# Contacts between a nanobody and a DUF2147 protein

The target was a DUF2147 domain-containing protein from Paracoccaceae.

Target sequence: MVFRPYLFAAVLISASVAALSAQADPIQGTWQVEPDHKGQVGQVVIRRCGESFCGRVVKVHDSTGKSVVTRSMGRDLFWGLKAKGNGRYEGGRVWVPLYDREYDAKAQLRGDRLRVLGCIGPLCDGQTWFRSR

Starting nanobody, numbered sequentially: QVQLVESGGGLVQAGGSLRLSCAASGSIFGIARMGWYRQAPGKQRELVAAITDGGSTNYADSVKGRFTLSRDNAKNTVYLQMNSLKPEDTAVYYCNVQGWGLYWGQGTQVTVSS

The two are predicted to dock like this:
């Protein structure tokens, strides 16, 4: 008499798939910002903050790759961004350290590139950030 | 969206002069720094000269005393006066402008013949 042991293995596989459906939003992670006028490059961690996303400066390096301390270190650059579909995020605020001012924030995610915008009414400009590896 | 218009490149004999200009438009955050970089074939892009909105300048050692950078804040325009040109100055010259974002011109060829 031959038993068919394969029936019991199929049940175990289906239980592990459900955990993956709640994965993090693709905007989350570590991003490299554009160099500033001194060649300093920040790293920003984007995380979920309540119903929205926020981005915090965690490191800044000079043009030689050495760590530097800036007044932006440990601060949120942006907050309140909400996903709108198709890689769009809107409804947030951004603090731009160079001008020490807040603006309305938007972002557009495309792969490993994130366009981060500050807006004054309908007029927007900003930076392109690259996902860190 | 910042847009850059470059002019003034070309061919010149050694010892001659050229004047580059770069006009920026469309800035909504102001422009903290304007300047020029250059890249010769097979070499890395290098700073030539930069000027802040407050007038502080920075020049590469290889151009000090020969090149003069000036800025017209009302027009958001930077000018590079290049005197006593040498064949070693031959490169593509790129306007660079920085406010919150960083912007590059398409480049203009400067060729200095001996």
């Amino acid at each position: 008499m031959v038993f068919r042991p394969y029936l019991f293995a199929a049940v175990l596989i289906s239980a592990s798939v459900a955990a993956l459906s709640a994965q993090a939003d693709p905007i989350q992670g570590t991003w490299q910002v554009e160099p500033d006028h001194k060649g300093q490059v920040g790293q920003v961690v984007i995380r979920r903050c309540g119903e929205s996303f926020c981005g915090r400066v965690v490191k800044v390096h000079d043009s030689t790759g050495k760590s530097v301390v800036t007044r932006s270190m440990g601060r949120d650059l942006f907050w309140g961004l909400k996903a709108k579909g198709n890689g769009r995020y809107e409804g947030g605020r951004v603090w731009v350290p160079l001008y020490d001012r807040e603006y309305d924030a938007k972002a557009q995610l495309r792969g490993d590139r994130l366009r981060v915008l500050g807006c004054i009414g309908p007029l927007c400009d900003g930076q392109t950030w690259f996902r860190s590896r | 969206q910042v847009q850059l218009v470059e002019s003034g490149g070309g061919l010149v004999q050694a010892g001659g002069s050229l004047r580059l200009s770069c006009a920026a438009s469309g800035s909504i955050f102001g422009i903290a720094r304007m300047g020029w970089y250059r890249q010769a074939p097979g070499k890395q892009r290098e700073l030539v000269a930069a000027i802040t909105d407050g007038g502080s300048t920075n020049y590469a050692d290889s151009v000090k005393g020969r090149f003069t950078l000036s800025r017209d804040n009302a027009k958001n325009t930077v000018y590079l006066q290049m005197n006593s040109l040498k064949p070693e100055d031959t490169a593509v010259y790129y306007c660079n402008v920085q406010g919150w974002g960083l912007y590059w011109g398409q480049g203009t060829q400067v060729t200095v013949s001996s």

All structures and outcomes here were computed by structure prediction, and none was tested experimentally.

## The loops around target Y99 and D125

The first step made the CDR1 mutation F29S. The phenylalanine had packed against target Y99, Y103, G118, I120 and D125, and its backbone hydrogen-bonded to Y99. The mutation was predicted to destabilize the complex, and no reliable pose emerged. With its neighbours unchanged, serine probably could not replace the ring's broad contact. The starting design remained the template, the best design so far.

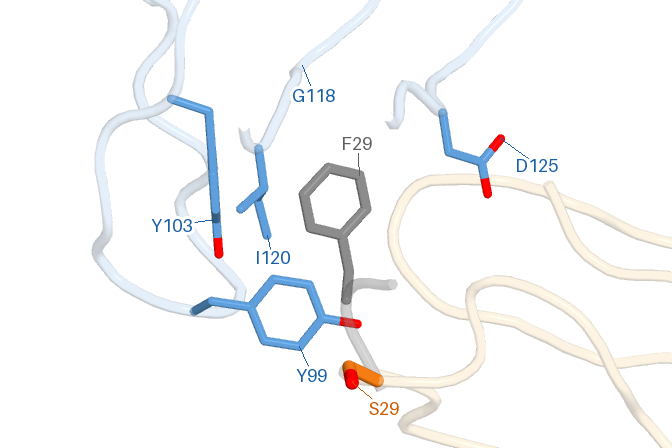
F29S laid onto the earlier pose near target Y99, Y103 and I120, with the old side chain gray, the new one orange and target residues blue. Only one of the repeated predictions is pictured each time, with dashes for its possible hydrogen bonds; the description keeps to bonds found in a majority of the models.

Next came G99Q in CDR3, where glycine had only grazed target L98 and Y99. Predicted stability was essentially unchanged, and the template was retained. Glutamine packed and hydrogen-bonded against target D125, and binder F29 and W100 gained contacts. However, binder I28 lost its packing on target L123, C124 and D125, which may have cancelled the gains.

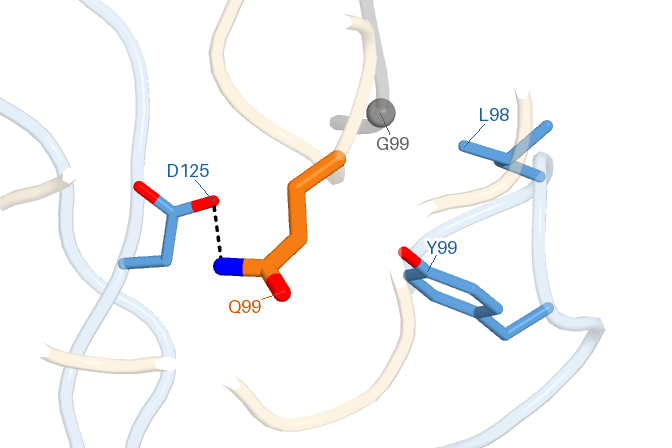
G99Q beside target L98, Y99 and D125.

The third step combined I28V, G101V and L102F. Binder I28 had rested on target L123, C124 and D125, G101 had brushed E34, G126 and Q127, and the L102 backbone had bonded to E34. The set was predicted to destabilize the complex greatly and was dropped. Without a dependable pose, lost packing in CDR1 could not be distinguished from crowding in CDR3.

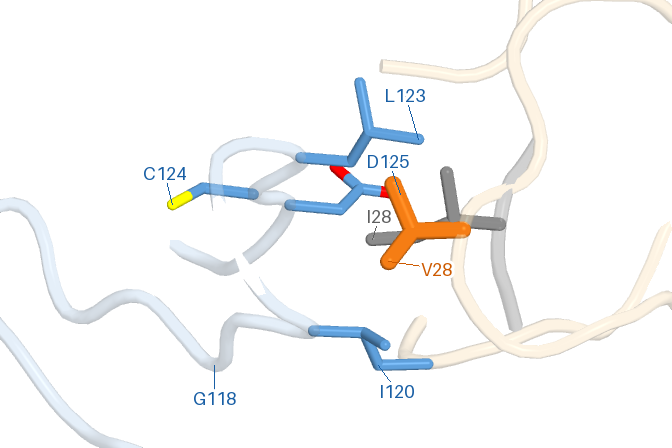
I28V near target I120, L123, C124 and D125.

Y103H replaced a CDR3 tyrosine that hydrogen-bonded to target D125. The prediction showed about the same stability, so the template kept tyrosine. Histidine preserved the bond, while binder I28 gained packing on target I120. Either ring could apparently donate a hydrogen bond to the carboxylate.

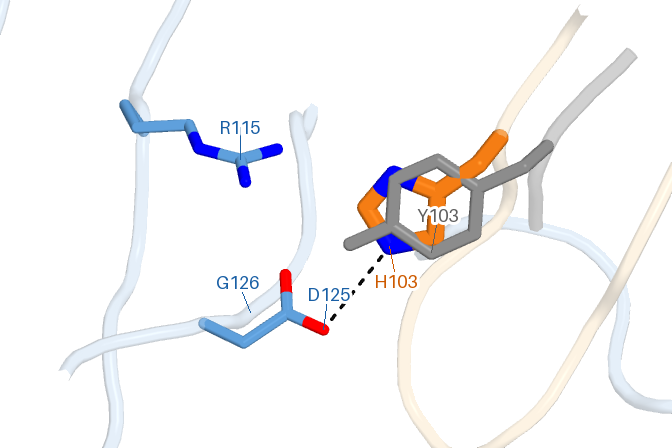
Y103H beside target R115, D125 and G126.

I28L, F29W and L102Y followed together. The original residues had supplied, respectively, packing on target L123 to D125, an aromatic contact spanning target Y99 to I120, and a backbone bond to E34. A large destabilization was predicted, and the template stood. No convincing pose was found. The larger rings or the differently branched leucine may have fitted poorly, but their effects were inseparable.

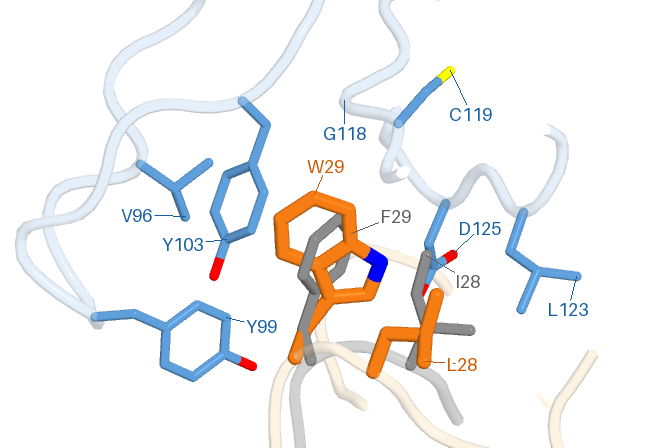
F29W and I28L near target Y99, Y103, L123 and D125.

Y103D returned to the binder tyrosine bonded to target D125. It was predicted to destabilize the complex severely, left the pose uncertain and was discarded. Unlike tyrosine or histidine, aspartate normally cannot donate a side-chain hydrogen bond, and its negative charge probably repelled D125.

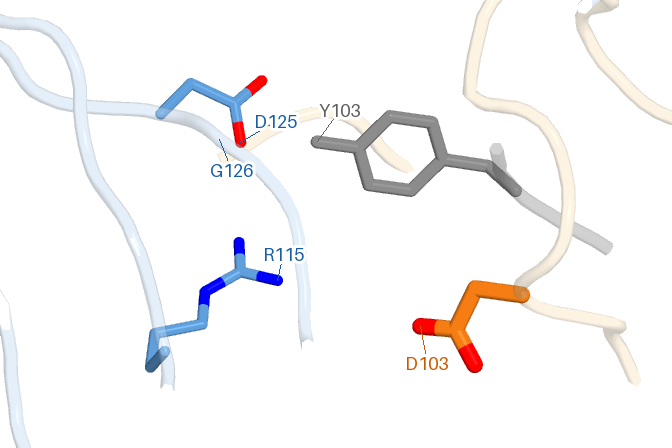
Y103D laid onto the earlier pose near target R115, D125 and G126.

## CDR1 and the target surface from Y99 to C124

I28T altered the isoleucine lying against target L123, C124 and D125. Strong destabilization was predicted, with no trustworthy pose, and isoleucine stayed. Threonine is also branched, but its hydroxyl probably suited this largely nonpolar patch poorly.

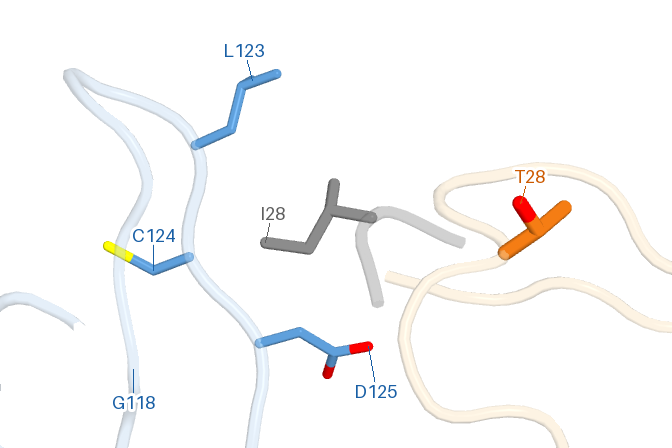
I28T laid onto the earlier pose near target L123, C124 and D125.

G30S added a side chain to a CDR1 glycine whose backbone hydrogen-bonded to target Y99. This mutation was predicted to stabilize the complex, and the variant became the template. Serine kept that bond, while binder F29 lost its own backbone bond to Y99. The contacts did not explain the gain, although replacing glycine may have reduced the loop's flexibility.

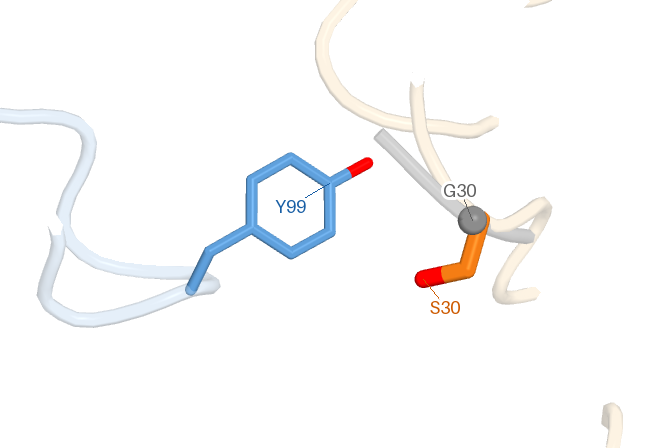
G30S beside target Y99.

The next step joined I28L, F29L and Y103W. In the template, binder I28 covered target L123 to D125, F29 touched target Y99, Y103, G118 and D125, and binder Y103 bonded to D125. The trio was predicted to destabilize the complex markedly and was set aside. The pose was unresolved and no single cause could be assigned, but preserving hydrophobic or aromatic character evidently did not ensure a fit.

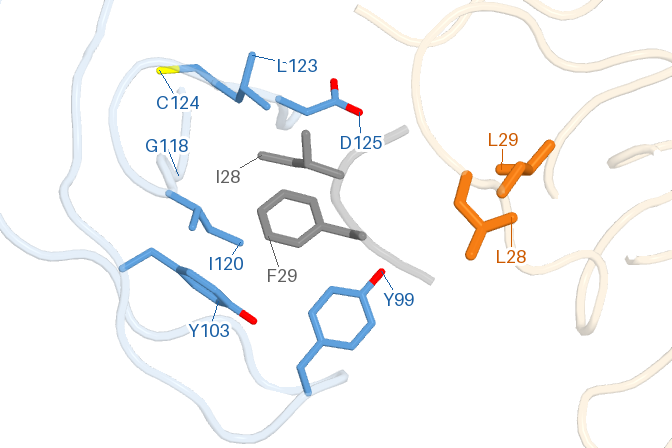
F29L and I28L laid onto the earlier pose near target Y99, Y103, I120 and L123.

## CDR3 and its CDR1 neighbours along the target strands

S30L, W100Y and L102H were then introduced. Binder S30 and L102 had made backbone bonds to target Y99 and E34, respectively. W100 had packed on target V94, V96, V116, L117 and D125 to Q127, with backbone bonds to Y99 and Q127. The combination was predicted to be highly destabilizing and was not kept. No credible pose remained. Shrinking the tryptophan could have left this broad surface poorly covered, though the other mutations may also have contributed.

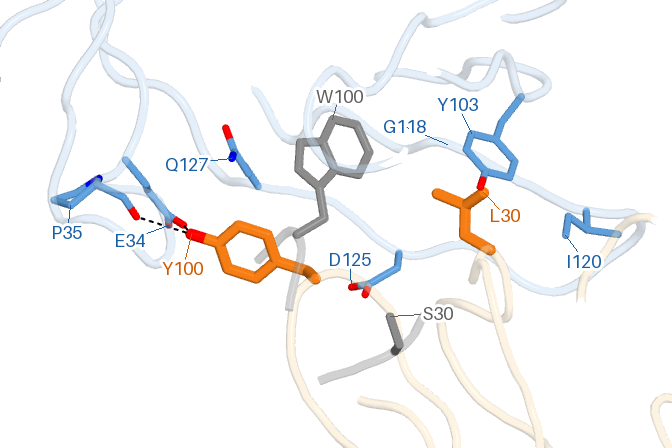
W100Y and S30L with target E34, Y103, D125 and Q127.

Another step brought together F29Y, G99L and L102N. Binder F29 had lain against target Y99, Y103, G118 and D125, G99 had scarcely reached L98 and Y99, and L102 had bonded to E34 through its backbone. These mutations were predicted to destabilize the complex substantially, so the template was unchanged. With no reliable pose, the added hydroxyl, the added bulk and the loss of leucine all remained possible causes.

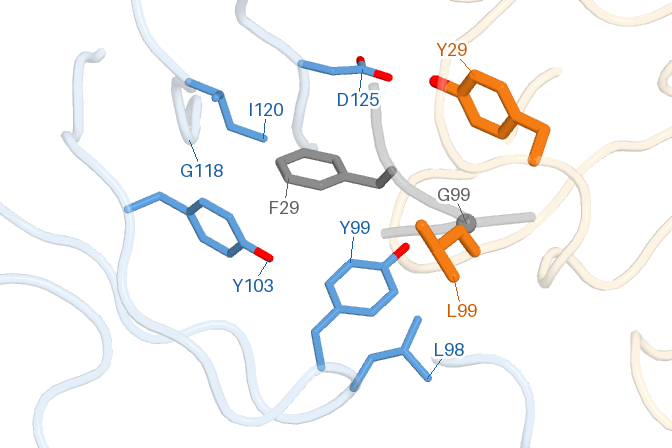
F29Y and G99L laid onto the earlier pose near target L98, Y99, Y103 and D125.

F29S was then made in the S30 template, again removing the ring from target Y99, Y103, G118 and D125. This time the predicted destabilization was large, the pose was again uncertain, and the mutation was dropped. Serine at position 30 apparently did not compensate for the missing packing.

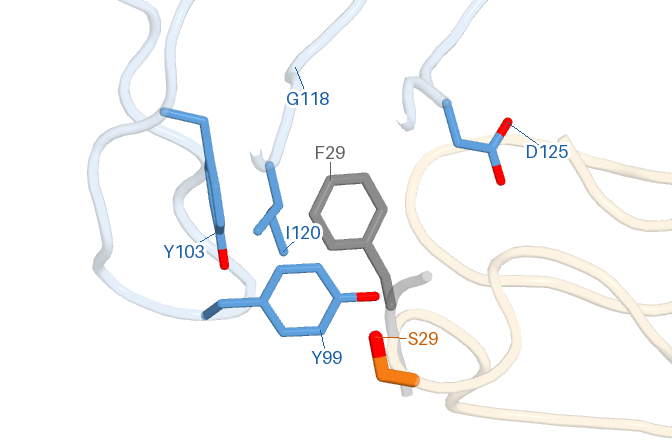
F29S laid onto the earlier pose near target Y99, Y103, G118 and D125.

G101N changed the CDR3 glycine that lightly touched target E34, G126 and Q127. It was predicted to destabilize the complex, and glycine was retained. Asparagine bonded to the target G126 backbone and packed on Q127, but binder Q98 lost its bond to the target P35 backbone and L102 lost its bond to E34. Making room for a side chain probably shifted CDR3 away from that target loop.

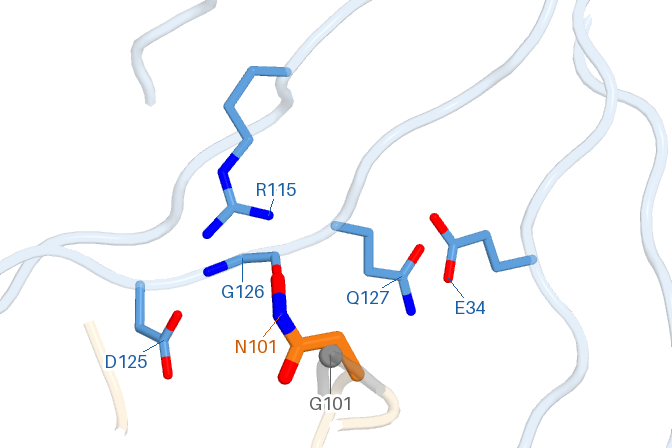
G101N among target E34, G126 and Q127.

L102S replaced a leucine whose only evident contact was its backbone bond to target E34. The complex was predicted to be far less stable, with no dependable pose, and the template stayed. Serine could in principle make the same bond, so the contacts did not account for the result. Leucine may have supported the shape of CDR3.

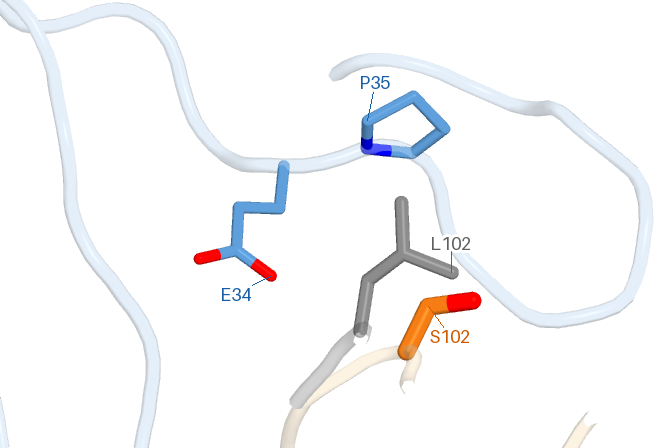
L102S near target E34 and P35.

## CDR1 between target L123 and the helix at L98

I28P, F29S and G99S were made together. Binder I28 had packed on target L123 to D125, F29 had covered target Y99, Y103, G118 and D125, and G99 had made only glancing contact with L98 and Y99. The combination was predicted to stabilize the complex greatly and became the template.

Proline kept the isoleucine's contacts and also reached target Y103 and I120, both on the surface that F29 had originally covered. Binder S29 packed on target Y99 and hydrogen-bonded to target Y103. Binder S99 and the backbones of W100 and G101 bonded to target D125, and framework Q1 bonded to target R115. In exchange, binder Q98 lost bonds to the target P35 and D36 backbones, and W100 lost its bond to Y99. Proline may have taken over part of the ring's role, making serine acceptable at position 29, but no mutation could be credited alone.

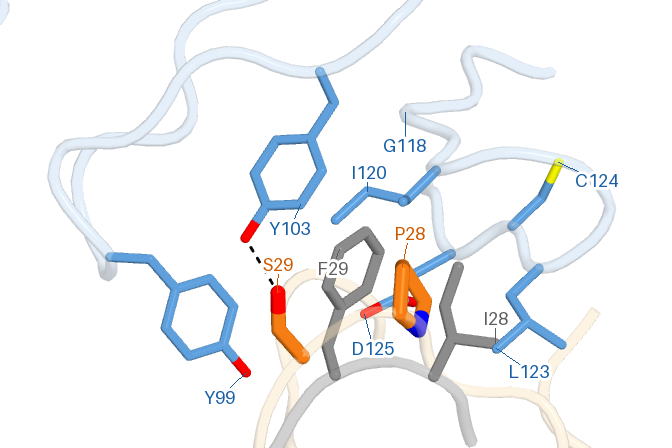
I28P and F29S among target Y99, Y103, I120, L123 and D125.

A32P changed a CDR1 alanine that packed on target L98. Stabilization of the complex was predicted, and the mutation was carried forward. Proline contacted both L98 and Y99. Binder R33 regained packing on target H37, while binder Q98 regained packing on D36 and a bond to the H37 backbone. The ring probably added nonpolar contact with the helix while stiffening CDR1.

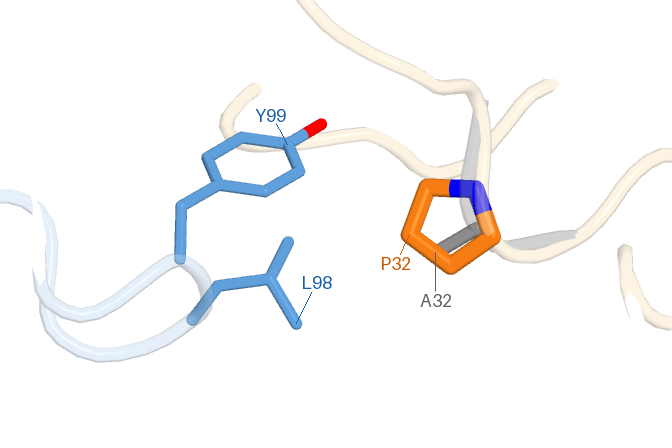
A32P beside target L98 and Y99.

## The interface as a whole

The best design carried I28P, F29S, G30S, A32P and G99S. It had a confidently modelled interface and was predicted to form a far more stable complex than the starting nanobody.

Final sequence: QVQLVESGGGLVQAGGSLRLSCAASGSPSSIPRMGWYRQAPGKQRELVAAITDGGSTNYADSVKGRFTLSRDNAKNTVYLQMNSLKPEDTAVYYCNVQSWGLYWGQGTQVTVSS

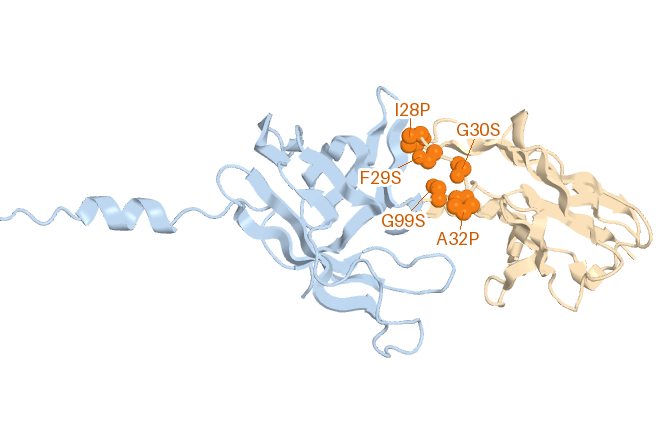
The whole final complex, with the target pale blue, the binder pale orange and side chains differing from the start as orange spheres.

The predictions favored nonpolar side chains against two target patches, with binder P28 on I120, L123 and C124, and P32 on L98 and Y99. Between them, serine was favored at position 30, whereas serine at 29 was accepted only alongside P28 and S99. In CDR3, the large W100 ring covered the target strands around V94, V96 and V116, although it was never varied alone.

Target D125 was the polar hub, and the predictions favored surrounding it with hydrogen-bond donors: binder S99, the W100 and G101 backbones, and tyrosine or histidine at position 103. Binder R33, Q98 and L102 met the target loop at D36 and H37.

The predictions argued against a negative charge at binder position 103, threonine at 28, asparagine in place of G101, serine in place of L102, and removing the F29 ring without changes that cover its surface. Added hydrogen bonds brought no predicted benefit when they came with lost contacts at binder positions 28 or 102.